# Tuning a minibinder against a Marinomonas DUF4404 family protein

The target, a DUF4404 family protein from Marinomonas: MNETHEKTQAEIQSLYDELQAYLNSTIASPEQEHLYQKCDQLGEKLIDFRIALIGNNSILNQANIADLDTLLVEVTAARSNIQKDVSALKTVSQVASLIDKVLEKLIKIV

The starting minibinder, 77 residues long: SRESLRAQVDEVFENGLAAAARTGLTEREQIIMRLIIIDWLIQEGFTSLDDLSEEEWEELEEYVTEEFDRDMARRAQ

The predicted pose of the binder on its target:
Amino acid sequence: MNETHEKTQAEIQSLYDELQAYLNSTIASPEQEHLYQKCDQLGEKLIDFRIALIGNNSILNQANIADLDTLLVEVTAARSNIQKDVSALKTVSQVASLIDKVLEKLIKIV
Amino acid sequence: SRESLRAQVDEVFENGLAAAARTGLTEREQIIMRLIIIDWLIQEGFTSLDDLSEEEWEELEEYVTEEFDRDMARRAQ
């Protein structure tokens, strides 16, 4: 249980870092600006998730186990696609869609 | 309170620890600095900023400054 929470936090942190690296490599555009906004939302939710790890926080302990597993799957998939995107040139809009899926699940939990 | 640690971290930005840094920081950089504060709290075992002594506040300020500078240098590569 706590191991799943810690793994999930670490994967979200990695996604956040990789998303920032991706954004640093893109050309300025309205689409990039929208992705920065989603990146900020992800960071805010990562803060919420980490705070929920501190102490005996009931929010994460009461979270549906299937929702936590789904979140981890979506984060891992987003990371894999962004890593491939560095070599395969995915569009900013495609990356935004991946982040939206993660945010949808993360908001449900924290 | 313990359940409002997020509010305590935000209050520190509004009124204290990160005030000077905040005036020159993007929203992303402000998020990164909050994450560094929380990392220190987890590492040291604090569940509330109310628990910090004056010496621990000084330690936190040093940690945040050093880690933020390191993080910014790493991201600039």

The site is a helical surface where target Tyr16, Leu46, Ile47, Ile51 and Ile54 offer hydrophobic contact beside Gly43 and the charged Asp40, Glu44, Asp48 and Arg50. The binder's second helix lies along it, presenting Ile31, Leu35, Ile38 and Ile42, while binder Asp39 forms a salt bridge with target Arg50. The first and third binder helices add flanking contacts.

All effects on binding described here come from predicted structures, and neither structures nor outcomes are measured in a lab. Each mutant is built from and compared with the incumbent, the best design so far. Replacements are always in the binder.

## Glu27→Phe + Arg28→Val + Ile38→Met + Arg75→Met

This mutant ranks far lower than the start, and its position on the target is uncertain. It removes a possible repulsion between binder Glu27 and target Asp40, but also the arginines touching target Gln20 and Asp17, and it alters a side chain lying against target Ile47, Arg50 and Ile51. No single replacement can be blamed.

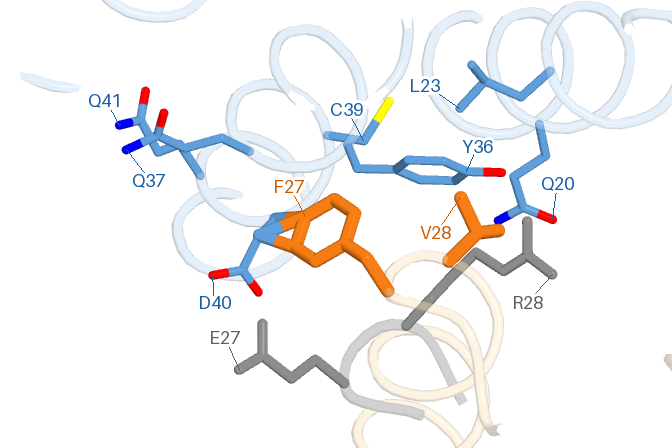
Arg28→Val and Glu27→Phe near target Gln20, Tyr36 and Asp40, with old side chains gray, new ones orange and target residues blue. The close-ups each come from a single predicted structure, whose polar contacts are dashed; a bond that most other predictions lack is treated as absent in the text.

## Arg28→Phe + Ile32→Asn + Leu35→Pro + Asp39→Glu

Predicted binding is far worse with these second-helix replacements, and no reliable complex emerges. Binder Leu35 normally nestles among target Tyr16, Leu46, Ile47 and Arg50. Proline could spoil both that packing and the helix, though the other replacements may contribute.

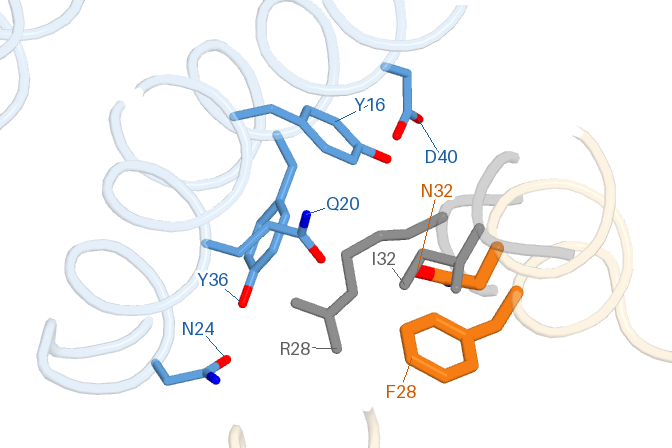
Arg28→Phe and Ile32→Asn, overlaid on the incumbent's pose near target Tyr16, Gln20 and Tyr36.

## Ile31→Phe

Phenylalanine at position 31 scores far below the incumbent and leaves the docking unresolved. Binder Ile31 fits against target Asp40, Gly43 and Glu44. A glycine lets a neighbouring helix come close, so there is probably too little room for an aromatic ring.

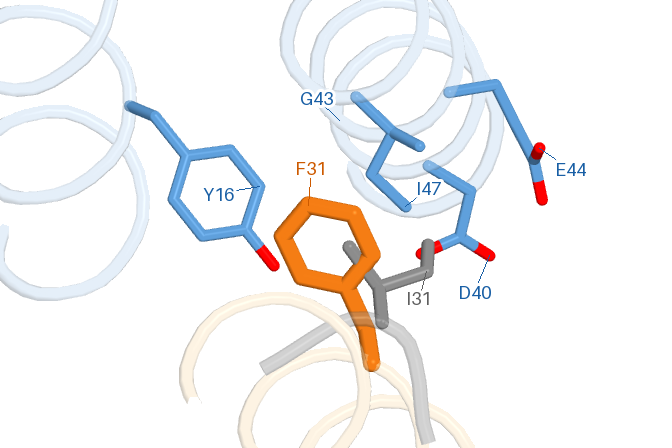
Ile31→Phe beside target Asp40, Gly43 and Glu44.

## Leu35→Gly + Asp39→Leu + Phe46→His + Thr47→Ser

This combination ranks far lower, with no dependable binding geometry. Glycine removes the binder's Leu35 side chain, and leucine at 39 cannot form a salt bridge with target Arg50. Either loss could matter, as could the two loop replacements near target Ile54.

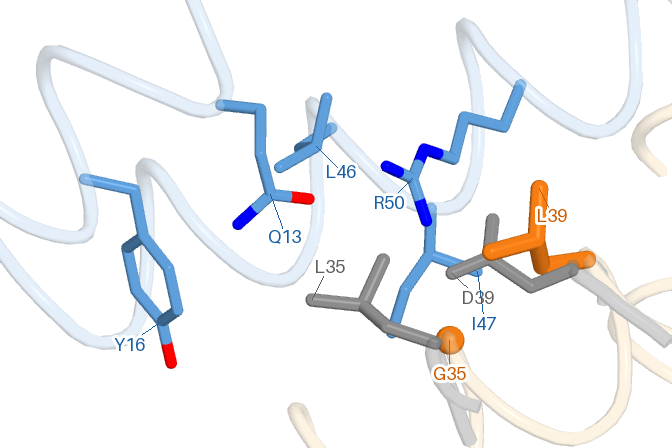
Leu35→Gly and Asp39→Leu, overlaid on the incumbent's pose near target Tyr16, Leu46, Ile47 and Arg50.

## Ile38→Thr

With threonine at 38, the design is predicted to bind far better and becomes the incumbent. Isoleucine here touches target Ile47, Arg50 and Ile51, whereas threonine keeps only Arg50. Nearby, binder Asp39, Leu41 and Ile42 gain packing against target Arg50, Ile54 and Gln9, respectively, and binder Glu27 no longer sits close to target Asp40. Binder Arg6 and Thr47 lose touch with target Ile47 and Ile54.

A smaller, more polar side chain may suit the neighbouring arginine and let the whole helix settle more comfortably.

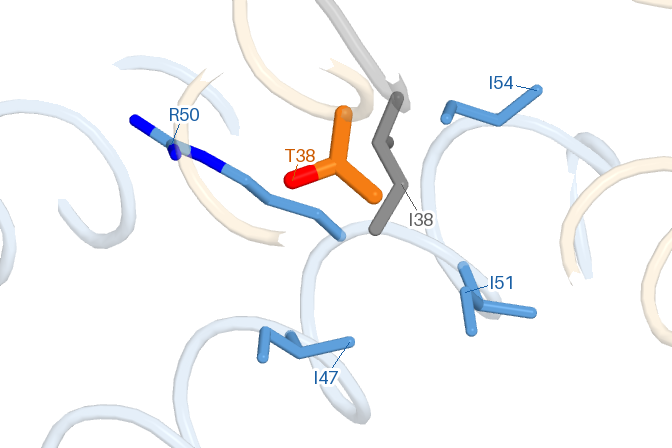
Ile38→Thr among target Ile47, Arg50, Ile51 and Ile54.

## Arg28→Met + Arg34→Lys + Thr38→Asn + Asp71→Lys

The mutant scores far below the new incumbent and cannot be placed with confidence. In the incumbent, binder Arg28 lies against target Tyr36 and pairs with Asp40, while binder Arg34 pairs with target Glu44. Methionine cannot keep the Asp40 salt bridge, which is one plausible cause among several.

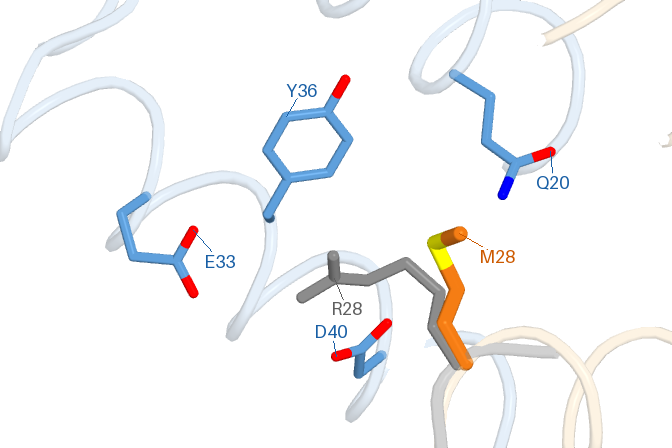
Arg28→Met, overlaid on the incumbent's pose near target Glu33, Tyr36 and Asp40.

## Arg28→Asp

Reversing the charge at 28 makes predicted binding far worse, with no trustworthy pose. A short acidic side chain replaces the partner of target Asp40, and target Glu33 is also nearby. Attraction probably turns into repulsion, suggesting that this patch prefers a positive neighbour.

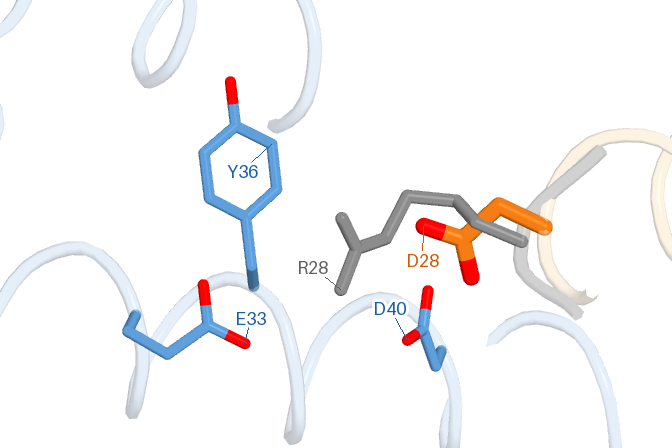
Arg28→Asp, overlaid on the incumbent's pose beside target Glu33, Tyr36 and Asp40.

## Arg2→Ser + Gln8→Leu + Ile31→Leu + Leu35→His

Together these rank far lower. Binder positions 2 and 8 have little or no contact, and Leu31 keeps isoleucine's partners. Binder His35 reaches target Gly43 but loses Leu46 and the backbone hydrogen bond to Arg50. The binder shifts, giving up the packing gained at its positions 39, 41 and 42. A polar ring in a hydrophobic spot is a reasonable suspect, but it is not tested alone.

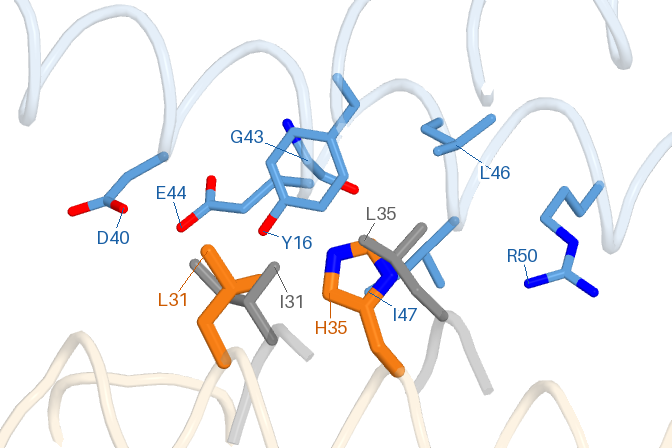
Leu35→His and Ile31→Leu facing target Tyr16, Gly43, Leu46 and Ile47.

## Leu35→Phe

Phenylalanine at 35 is predicted to bind worse. It retains leucine's contacts and adds packing on target Gly43 and Arg50. However, binder Asp39 and Ile42 both lose packing on that arginine, Ile42 also loses target Gln9, and binder Glu27 again approaches target Asp40. The larger ring seems to gain local contact at the expense of the rest of the helix.

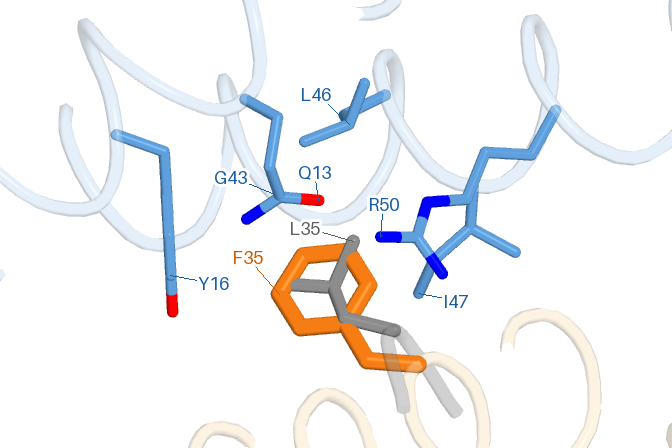
Leu35→Phe among target Tyr16, Gly43, Leu46, Ile47 and Arg50.

## Ile42→Tyr

Tyrosine at 42 scores far below the incumbent. Binder Ile42 rests against target Gln9, Arg50 and Ile54. Tyrosine keeps Ile54 but trades the others for target Leu53 and a hydrogen bond to Glu6. The new bond apparently cannot make up for the fit of the compact, branched side chain.

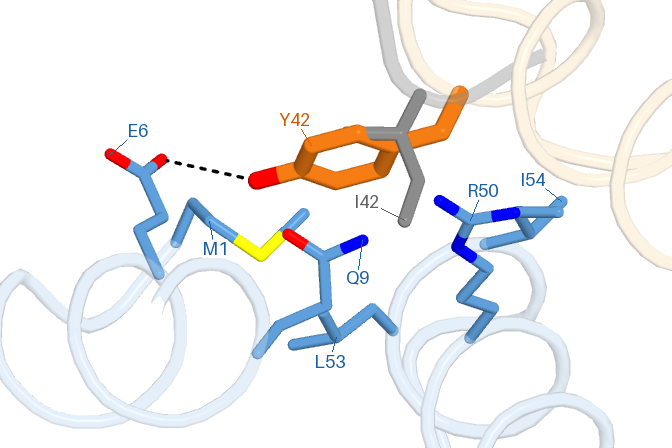
Ile42→Tyr near target Glu6, Gln9, Arg50, Leu53 and Ile54.

## Leu41→Tyr

Tyrosine at 41 ranks higher and joins Thr38 in the incumbent. Both old and new side chains lean on target Ile54 from the second helix. The ring may cover that residue better, but the contacts alone do not explain the gain.

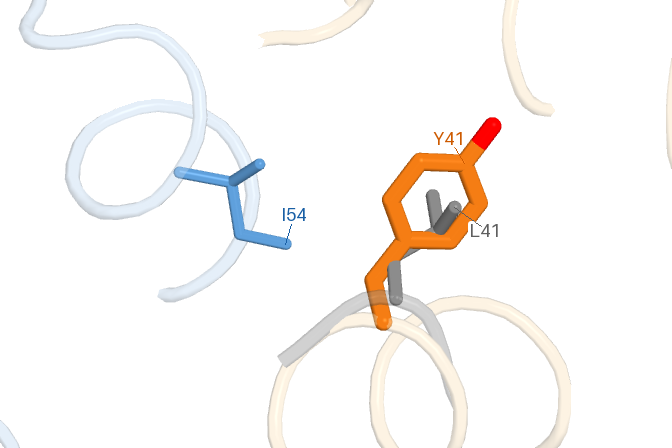
Leu41→Tyr beside target Ile54.

## Ser1→Asn + Val9→Asn + Ile31→Thr + Arg75→Phe

This mutant scores about level with the incumbent and is not carried forward. Binder Thr31 touches only target Gly43, and binder Phe75 stays against target Gln20 without arginine's hydrogen bond. Binder Arg28 also loses a salt bridge to target Glu33. In return, binder Asn9 reaches target Ile47, and binder Arg2 bonds to the backbone of target Ile107. These effects may cancel, or each may be small.

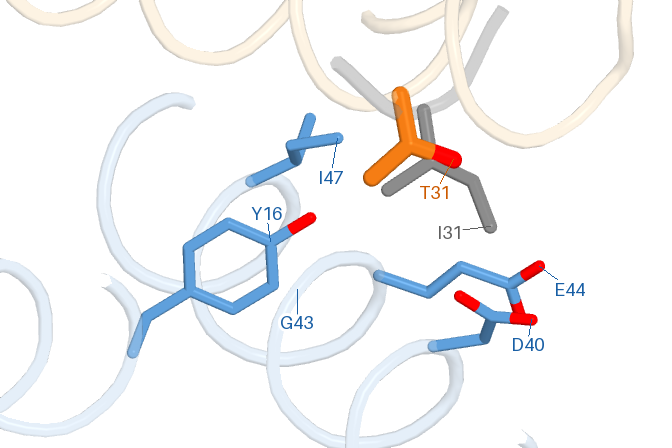
Ile31→Thr opposite target Asp40, Gly43 and Glu44.

## Leu5→Val + Asp39→Pro + Phe46→Tyr + Arg75→Lys

Modelled binding is far worse for this set, and the arrangement of the complex is unclear. Proline removes the salt bridge to target Arg50 and may distort the second helix. Valine also shortens a side chain touching target Asp48, Ile51 and Ala52, so the cause cannot be pinned down.

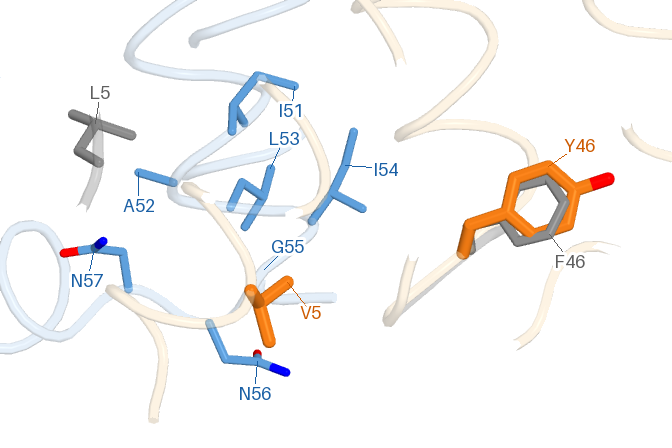
Leu5→Val and Phe46→Tyr, overlaid on the incumbent's pose near target Ile51, Ala52 and Ile54.

## Arg34→Ala

Alanine at 34 ranks far lower and yields no convincing docked structure. In this incumbent, binder Arg34 lies against target Ile47. Arginine's long hydrocarbon stem can provide hydrophobic packing, and trimming it probably removes support that this pose needs.

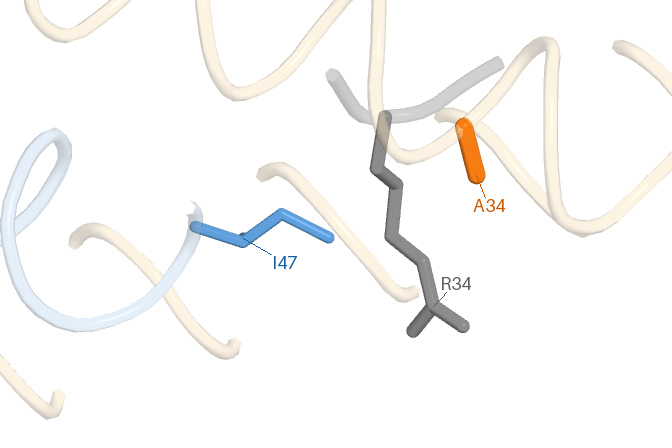
Arg34→Ala, overlaid on the incumbent's pose beside target Ile47.

## Leu17→Gly + Glu27→Lys + Arg34→Ala + Arg74→Lys

This mutant scores above the incumbent, and all four replacements are carried forward. Binder positions 17 and 27 previously have no steady contact. Now Gly17, in a loop, makes a backbone hydrogen bond to target Asp48, and Lys27 forms a salt bridge with target Glu44. Binder Ala34 touches target Ile47, while Lys74 stays out of the interface.

The binder also moves. Its Phe13 meets target Ile51 and Ile54, its Leu5 and Val9 leave Ile51, and its Arg28 leaves target Tyr36. The alanine that is costly alone is thus tolerated here, perhaps because the new contacts support a different pose. No one replacement can take the credit.

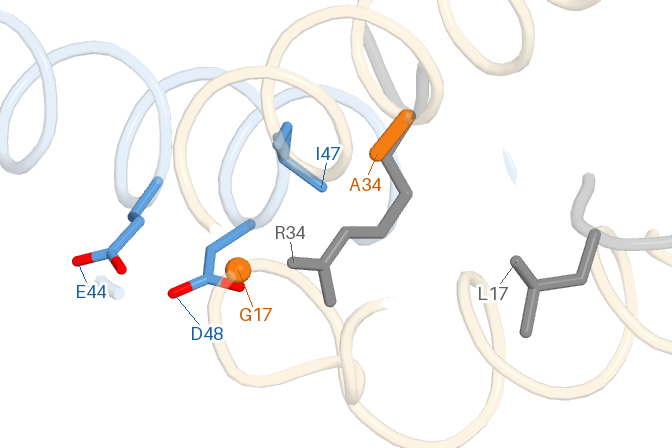
Leu17→Gly and Arg34→Ala near target Glu44, Ile47 and Asp48, with the old binder overlaid on the new pose.

## Gly16→Ser

Serine at 16 is predicted to bind worse. Binder Gly16 only grazes target Ile47, Asp48 and Ile51, and serine makes no lasting contact. Binder Thr38 picks up target Ile54, but the bond between binder Gly17 and target Asp48 disappears. Glycine may permit a loop shape that this bond requires.

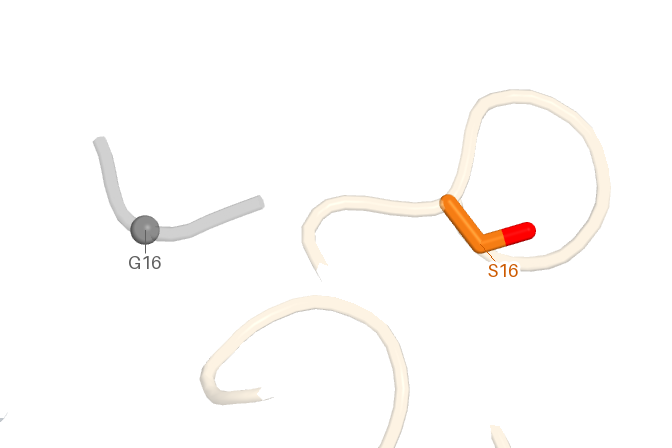
Gly16→Ser, with the old binder overlaid on the new pose and no target residue near enough to draw.

## Thr38→Gln

Glutamine at 38 ranks far lower. In the incumbent, binder Thr38 both touches and hydrogen-bonds to target Arg50. Glutamine still touches Arg50, but reaches target Ile47 and bonds to its backbone instead, while binder Leu49 loses target Ile54. Taken with the isoleucine result, this suggests that polarity is not enough and that the side chain should also be small.

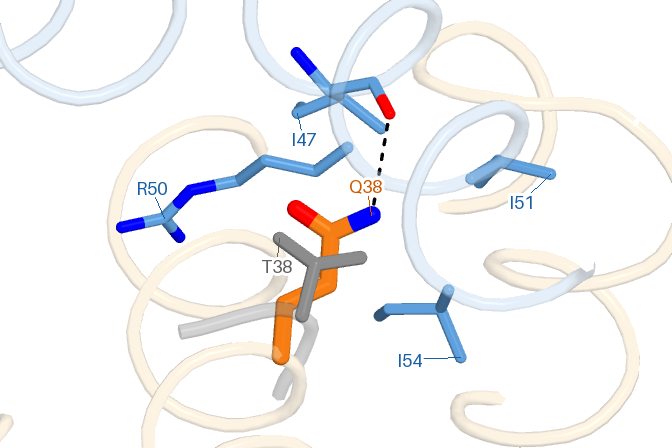
Thr38→Gln among target Ile47, Arg50, Ile51 and Ile54.

## The resulting design and what the target wants

The best design carries Leu17→Gly + Glu27→Lys + Arg34→Ala + Ile38→Thr + Leu41→Tyr + Arg74→Lys. It ranks far higher than the start, and its interface is predicted with confidence.

Its sequence: SRESLRAQVDEVFENGGAAAARTGLTKREQIIMALIITDWYIQEGFTSLDDLSEEEWEELEEYVTEEFDRDMAKRAQ

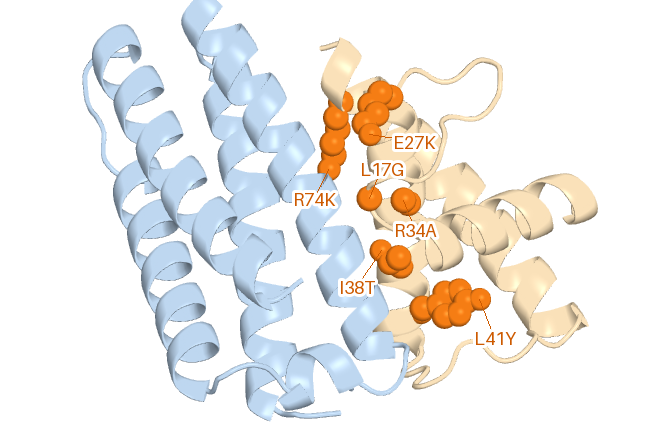
The whole final complex, with the target pale blue, the binder pale orange and side chains that differ from the start as orange spheres.

The predictions favor a second helix with closely fitting, moderately sized side chains: binder Ile31 over target Gly43, Leu35 against target Tyr16, Leu46 and Ile47, and Ile42 against target Arg50, Leu53 and Ile54. Small, polar threonine does best at binder position 38, and tyrosine is preferred to leucine at 41, beside target Ile54.

Around that core, the favored design matches charges, pairing binder Lys27, Arg28 and Asp39 with target Glu44, Asp40 and Arg50, respectively. Of those three, only position 28 is tested alone. Binder Phe13 covers target Ile51 and Ile54, and glycines at binder positions 16 and 17 appear to help the loop reach target Asp48.

The predictions argue against aromatic rings at binder positions 31, 35 and 42, an acid at 28, and larger side chains at 38. Proline or glycine within the second helix also looks risky, although both appear there only alongside other replacements. Shortening binder Arg34 is disfavored on its own and is tolerated only in the mutant that also gains contacts elsewhere.